# Nanobody mutations against heat shock protein Hsp20

The target was heat shock protein Hsp20 from Thermoplasmatales.

Target sequence: MYRPLKFYSNEFIKNINDRAQEIISFLYPPMTMYQENGYIYIDLDMPGFKKDNISVTLEKSYVVINASREINKGGTVFENQRPSKVFKRIQLPGEPDKNADVSAKYEDGVLHLSIPAKDVKSIKVE

Starting nanobody, numbered sequentially along the chain: QVQLVESGGGLVQAGGSLRLSCAASGSTDGFIRMGWYRQAPGKQRELVAAIATLNVTYYADSVKGRFTISRDNAKNTVYLQMNSLKPGDTAVYYCNLRLKRGDTVYSYWGQGTQVTVSS

Here is the predicted structure of the unmutated complex.
């Protein structure tokens, strides 16, 4: 490197990277979260992953989604906008109900989560 | 009917590791989730970790970061990797399997395997 790295503090570099990860996680994968009959449903558009490479972890107030894949590298790559990894932490509007069954399925490139919850908040409109 | 066979328990020093296995024999059509519960003397049975469809996982707060649950679908087997074991992890560990057939949810339990963590 021609110039010393002291122009770029470790904290400054970390702050830029942290902001970028927040934006990426907000935009990708696109999702819809809704509630119905005591369940929290989350649909995420994640085309091109294998089921075995998708991991979902249910926390007390969050669900964390991780996935990975290899993008085809046959030949010369001129442009690639397809992410090889997914990391998304989704704040739940209610605490999951441990007494009911959580389910997930991945169909047509969409990850479907069904999470039972005890205290899902709702807004009534009269 | 489904039978669950647990293995991998034993005596280990604090800070050590154990790997529990639970193999399901018979049909697991209608799989909902499979998991590990534990019961220490004088305490109620508590959920430790579970794995559901598409490898959705759940962990008790007391084991997060130390325990990892995984499933081998081809063998209908679930594993619990237990690292950084503490004396408070001493308990009988029970495998549990839940299946849905029609409108009925069936719950199956293993016989339990003892885990003892010495200080």
């Amino acid at each position: 490197m021609y110039r010393p790295l002291k122009f770029y503090s470790n904290e400054f570099i970390k702050n830029i990277n942290d902001r970028a990860q927040e934006i990426i996680s907000f935009l990708y994968p696109p999702m819809t979260m809704y509630q119905e009959n005591g369940y929290i449903y989350i649909d995420l558009d994640m085309p091109g992953f294998k089921k075995d490479n998708i991991s979902v972890t249910l926390e007390k107030s969050y669900v964390v989604i991780n996935a990975s894949r290899e993008i085809n590298k046959g030949g010369t790559v001129f442009e690639n906008q397809r992410p090889s990894k997914v990391f998304k932490r989704i704040q739940l509007p209610g605490e999951p109900d441990k007494n009911a069954d959580v389910s997930a399925k991945y169909e047509d490139g969409v990850l479907h989560l069904s999470i039972p919850a005890k205290d899902v908040k709702s807004i009534k409109v009269e | 009917q489904v039978q669950l066979v647990e293995s991998g328990g034993g005596l280990v020093q604090a800070g050590g590791s154990l790997r529990l296995s639970c193999a399901a024999s018979g049909s697991t059509d209608g799989f909902i989730r499979m998991g590990w519960y534990r019961q220490a003397p004088g305490k109620q049975r508590e959920l430790v970790a579970a794995i559901a469809t598409l490898n959705v996982t759940y962990y008790a707060d007391s084991v997060k970061g130390r325990f990892t649950i995984s499933r081998d679908n081809a063998k209908n087997t679930v594993y619990l990797q237990m690292n950084s074991l503490k004396p408070g992890d001493t308990a009988v560990y029970y495998c549990n399997l839940r299946l849905k057939r029609g409108d009925t949810v069936y719950s199956y339990w293993g016989q339990g395997t003892q885990v003892t963590v010495s200080s």

All structures here were modeled, and every effect on binding is a prediction, not a measurement.

## Trial 1: T53->K

The starting binder served as the reference, the best design so far. Its T53, in CDR2, hydrogen-bonded to the backbone of target A104. T53->K was predicted to be harmful, and the reference was kept. The variant had no reliable placement on the target. Lysine probably could not reproduce a bond made by a short hydroxyl side chain.

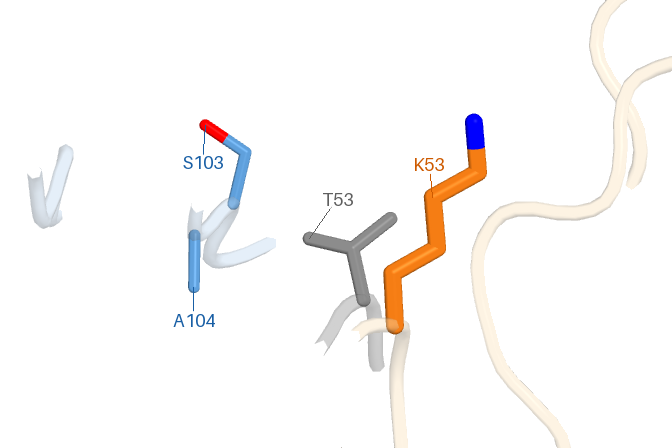
T53->K beside target S103 and A104, with the old side chain gray, the new one orange and target residues blue. Only one of the repeated predictions is pictured each time, with dashes for its possible hydrogen bonds; the text follows the consensus of the predictions, so the two can differ.

## Trial 2: Y58->L

Binder Y58, in CDR2, lay against target K98 and hydrogen-bonded to it. With Y58->L, predicted binding was essentially unchanged, and tyrosine stayed. The leucine rested on target L58 instead, so a hydrophobic contact may have roughly offset the loss of the K98 interactions.

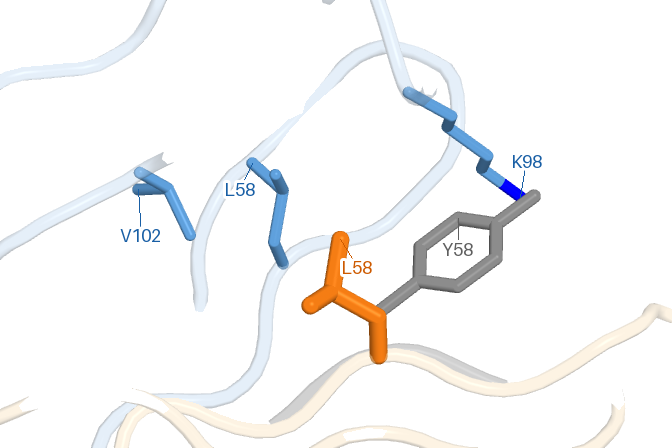
Y58->L with target L58, K98 and V102.

## Trial 3: T53->W

T53->W put a large aromatic ring in place of the binder threonine that bonded to the target's A104 backbone. The mutation was expected to reduce affinity and was dropped. As with lysine, no dependable model of the complex emerged. Both replacements were larger and lacked the hydroxyl, suggesting a need for small size, that hydrogen bond, or both.

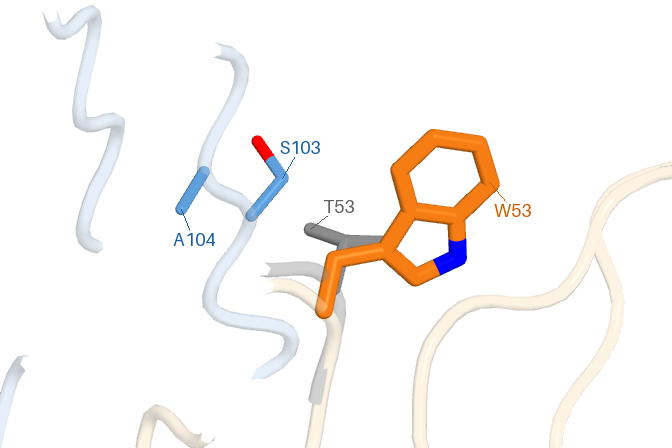
T53->W with target S103 and A104.

## Trial 4: V56->F

Binder V56, in CDR2, touched target V56 and V102. V56->F was predicted to stabilize the complex greatly and became the reference. Phenylalanine kept those contacts and reached target L58, S103, A104, L113 and I115, while binder A52 settled against target V102. The ring appeared to fill a hydrophobic pocket between the target's strands that valine had left largely empty.

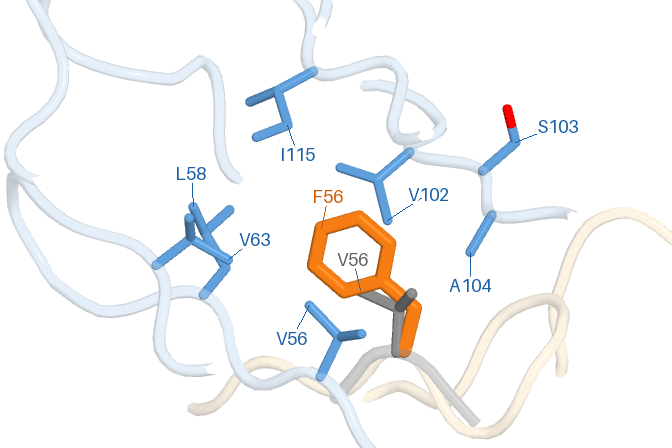
V56->F among target V56, L58, V63, V102, S103, A104 and I115.

## Trial 5: I32->R and R101->P

This trial paired I32->R in CDR1 with R101->P in CDR3. Binder I32 leaned on target D101, whereas binder R101 had no persistent contact. Predicted binding was reduced, and neither mutation was kept.

R32 only grazed target D101, V102 and S103, and P101 made no lasting contact, although binder R33 gained a hydrogen bond to the target's N99 backbone. Looser packing at position 32 or a proline-constrained CDR3 could have been responsible.

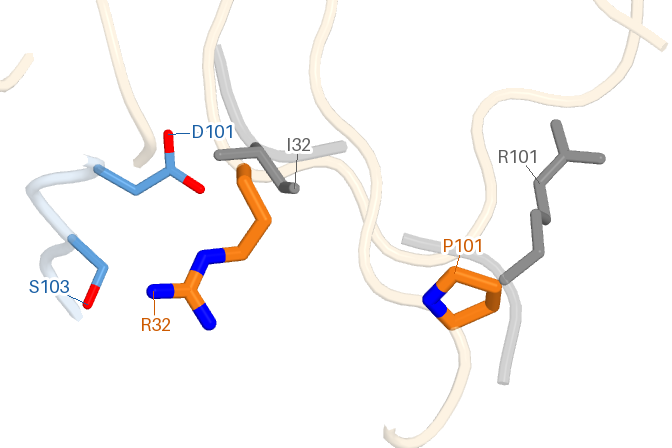
I32->R and R101->P, with target D101 and S103.

## Trial 6: L54->I and F56->V

L54->I and F56->V were made together in CDR2. Binder L54 sat against target K51, A104, K105 and Y106, and F56 occupied the hydrophobic pocket. The pair was predicted to destabilize the complex and was discarded.

Binder I54 touched target K51, I54 and A104. Binder V56 reached only target V56 and V102, and binder A52 lost V102. Undoing the gain of trial 4 was the likely cost, leaving isoleucine's own effect unknown.

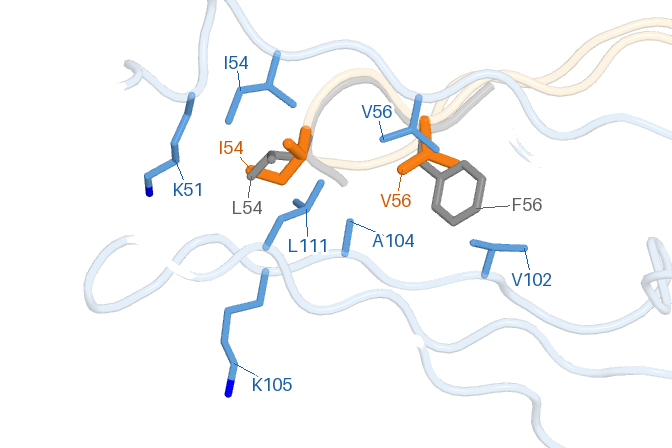
L54->I and F56->V with target K51, I54, V56, V102, A104, K105 and L111.

## Trial 7: R98->D

Binder R98, in CDR3, formed a salt bridge with target D101. R98->D was predicted to be very harmful, so arginine remained. The variant could not be placed on the target with any certainty. Reversing the charge presumably replaced attraction to D101 with repulsion.

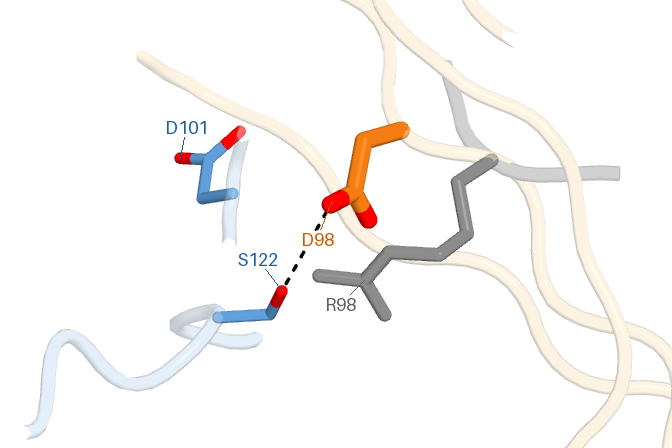
R98->D with target D101 and S122.

## Trial 8: Y58->V

With F56 present, binder Y58 contacted target L58, K98 and V102. Y58->V was expected to enhance affinity, and this variant took over as the reference.

Valine kept the same partners, while neighboring binder Y59 gained packing against target T57 and a hydrogen bond from its backbone to target K98. A compact side chain may have let this stretch settle closer. Leucine had been neutral, but it was tested before F56 was introduced.

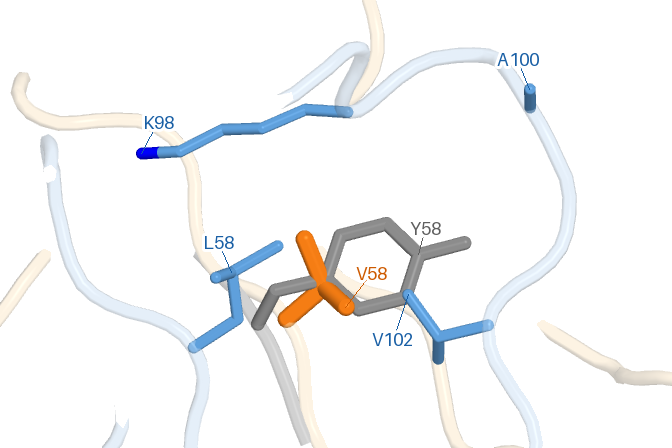
Y58->V with target L58, K98, A100 and V102.

## Trial 9: V58->R

V58->R placed a long, charged side chain where the binder's valine met target L58, K98 and V102. Predicted binding was reduced, and valine was retained.

Arginine still touched target L58 and K98 and hydrogen-bonded to the backbone of D97 and K98, but it lost V102. Binder F56 also lost contact with target T57, and target K98 lost its hydrogen bond with binder Y59 and its salt bridge with binder D61. The new bonds apparently did not repay this disruption.

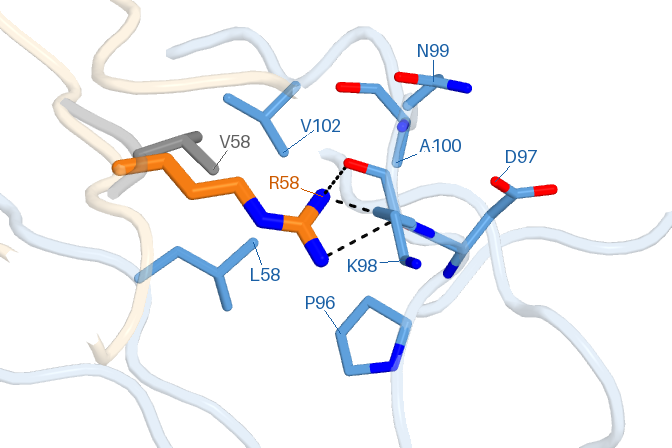
V58->R with target L58, P96, D97, K98, N99, A100 and V102.

## Trial 10: R98->D

R98->D was tried on the reference carrying V58, in which binder R98 both lay against target D101 and formed a salt bridge with it. The mutation was again predicted to destabilize the complex severely and was rejected.

Aspartate held no stable contact. Binder I32 also came away from target D101, F56 from target T57, and V58 from target K98. The salt bridge therefore seemed to help position the wider interface.

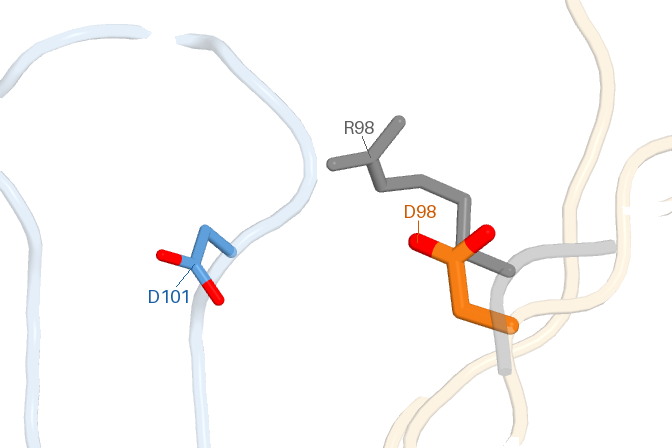
R98->D beside target D101.

## Trial 11: L54->V and R101->E

This trial combined L54->V with R101->E. Binder L54 touched target K51, A104, K105 and Y106, while binder R101 had no regular partner. Together the mutations were predicted to be helpful, and both entered the reference.

V54 kept target K51, A104 and K105, gave up Y106 and added I54 and L111. Binder N55 gained hydrogen bonds to the backbone of target D52 and I54 and packed against S55, though binder F56 lost target T57. The shorter valine may have let CDR2 approach more closely. E101 made no lasting contact, but its charge could have mattered, so neither mutation could be credited alone.

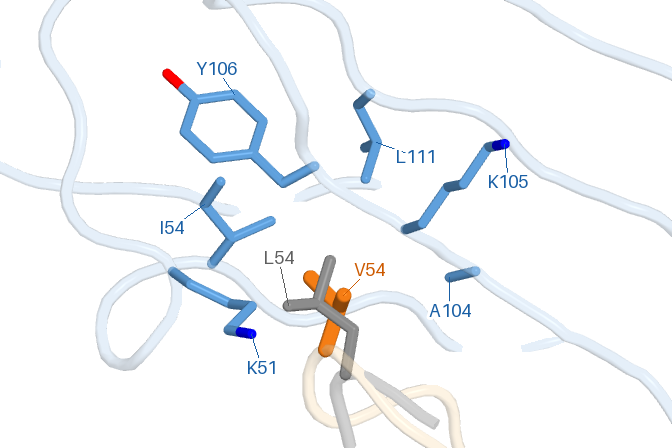
L54->V with target K51, I54, A104, K105, Y106 and L111.

## Trial 12: F56->T

Binder F56 was now nestled among target V56, L58, V63, V102, S103, A104, L113 and I115. F56->T was expected to reduce affinity and was not adopted.

Threonine reached only target V56 and V102, and binder V58 lost V102. Binder R33 gained hydrogen bonds to the backbone of target K98, N99 and A100, but these apparently could not make up for an underfilled pocket.

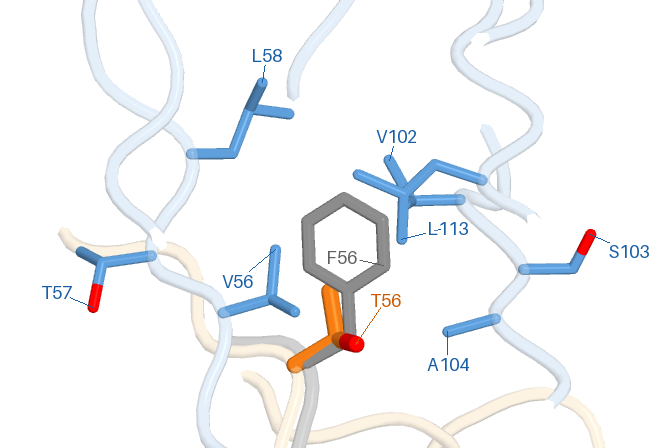
F56->T with target V56, T57, L58, V102, S103, A104 and L113.

## Trial 13: N55->L and F56->I

N55->L and F56->I altered adjacent CDR2 residues. Binder N55 hydrogen-bonded to the backbone of target D52 and I54, touched S55 and paired backbone to backbone with target V56, while F56 filled the pocket. Predicted binding was sharply reduced, and the reference stood.

No trustworthy arrangement of the complex was found. Leucine cannot make side-chain hydrogen bonds and isoleucine is smaller than phenylalanine, so either or both may have contributed.

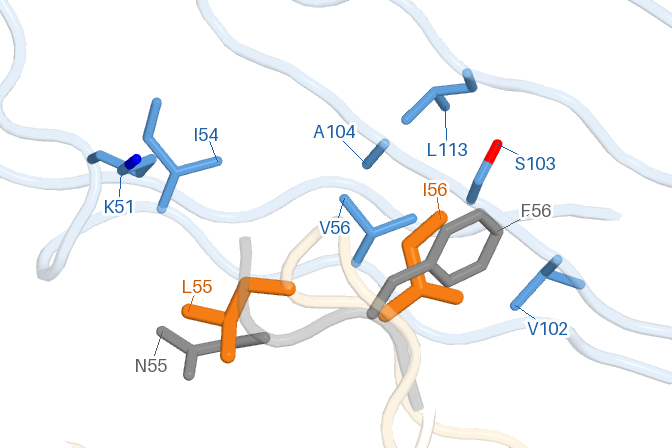
N55->L and F56->I, overlaid on the reference's pose, with target K51, I54, V56, V102, S103, A104 and L113.

## Trial 14: T104->S

Binder T104, in CDR3, had no consistent contact with the target. T104->S was predicted to be harmless but offered no clear gain, so threonine stayed. Serine did not engage the target either, as suited a conservative change away from the interface.

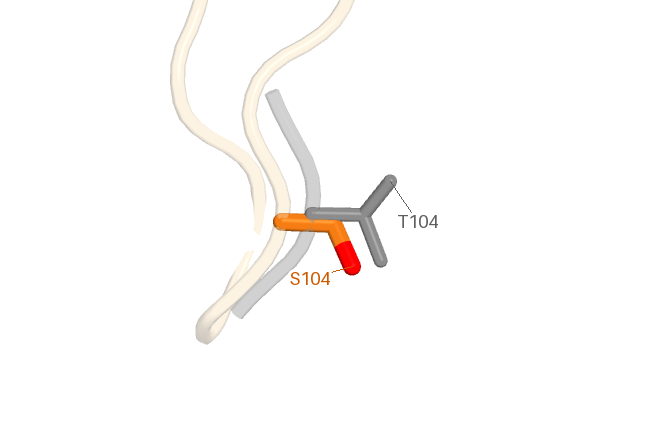
T104->S, with no target residue near enough to be drawn.

## Trial 15: A52->Q

Binder A52, in CDR2, rested against target V102. A52->Q was expected to reduce affinity greatly and was set aside. The modeled complex had no well-defined arrangement. A longer, polar side chain probably did not fit where a methyl group had met a hydrophobic surface.

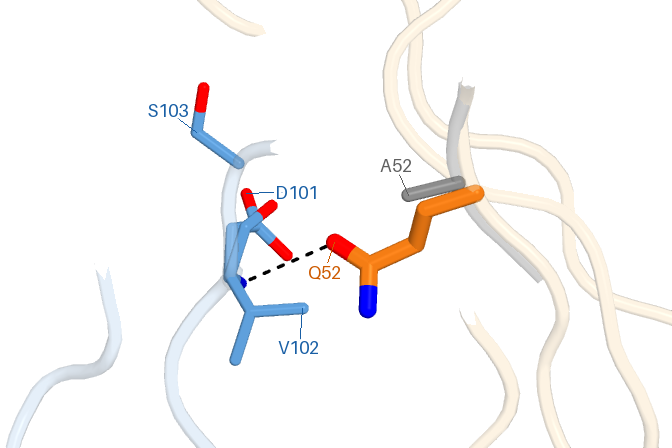
A52->Q with target D101, V102 and S103.

## Trial 16: F56->V and V58->Y

F56->V and V58->Y restored the starting residues at both positions. Binder F56 occupied the pocket, and V58 touched target L58, K98 and V102. The combination was predicted to be very harmful and was not kept.

Binder V56 contacted only target V56 and V102, and Y58 only K98, through packing and a hydrogen bond. Binder N55 lost target S55, and binder Y59 and D61 lost their bonds to K98. This agreed with the separate gains in trials 4 and 8, and suggested that V54 and E101 could not substitute for them.

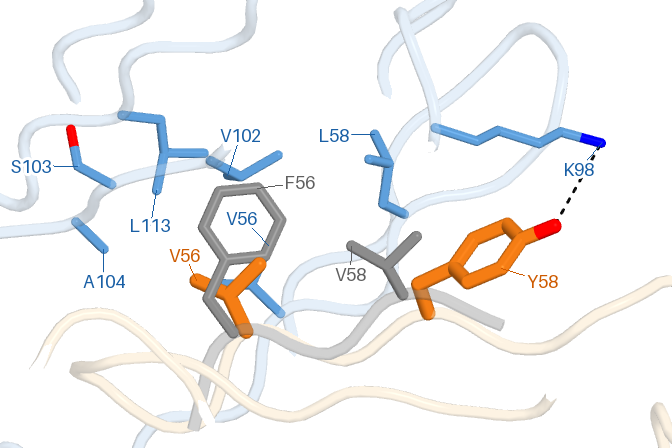
F56->V and V58->Y with target V56, L58, K98, V102, S103, A104 and L113.

## The final design

The best design came from trial 11 and carried L54->V, V56->F, Y58->V and R101->E. Its predicted binding was greatly improved over the start, with moderate confidence in the modeled interface.

Final sequence: QVQLVESGGGLVQAGGSLRLSCAASGSTDGFIRMGWYRQAPGKQRELVAAIATVNFTVYADSVKGRFTISRDNAKNTVYLQMNSLKPGDTAVYYCNLRLKEGDTVYSYWGQGTQVTVSS

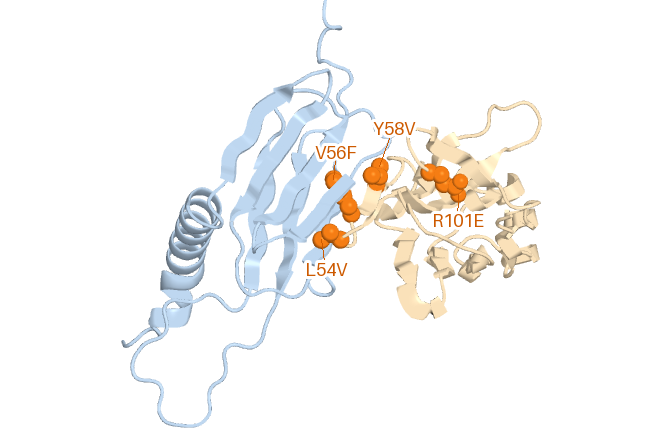
The final complex, with the target pale blue, the binder pale orange and side chains that differ from the start as orange spheres.

## What this target wants from a binder

The predictions favored an interface built on CDR2, whose N55 and T57 paired with the backbone of the target strand at V56 and L58. Phenylalanine at binder position 56 gave the clearest gain, filling the pocket lined by target V56, L58, V63, V102, L113 and I115.

Around it, the predictions favored compact binder residues: alanine at 52, threonine at 53 for the bond to target A104, and valine at 58. Valine at 54 and the hydrogen-bonding asparagine at 55 also looked suitable, though neither was tested alone.

Charge pairs completed the modeled interface: binder R98 and R33 with target D101, binder D61 with target K98, and binder K64 with target E59. Only R98 among them was mutated, and the predictions strongly favored keeping it.

The changes to avoid, by these predictions, were small side chains at binder position 56, larger ones at 52 or 53, arginine at 58 and a negative charge at 98. Extra hydrogen bonds did not rescue variants that gave up hydrophobic packing.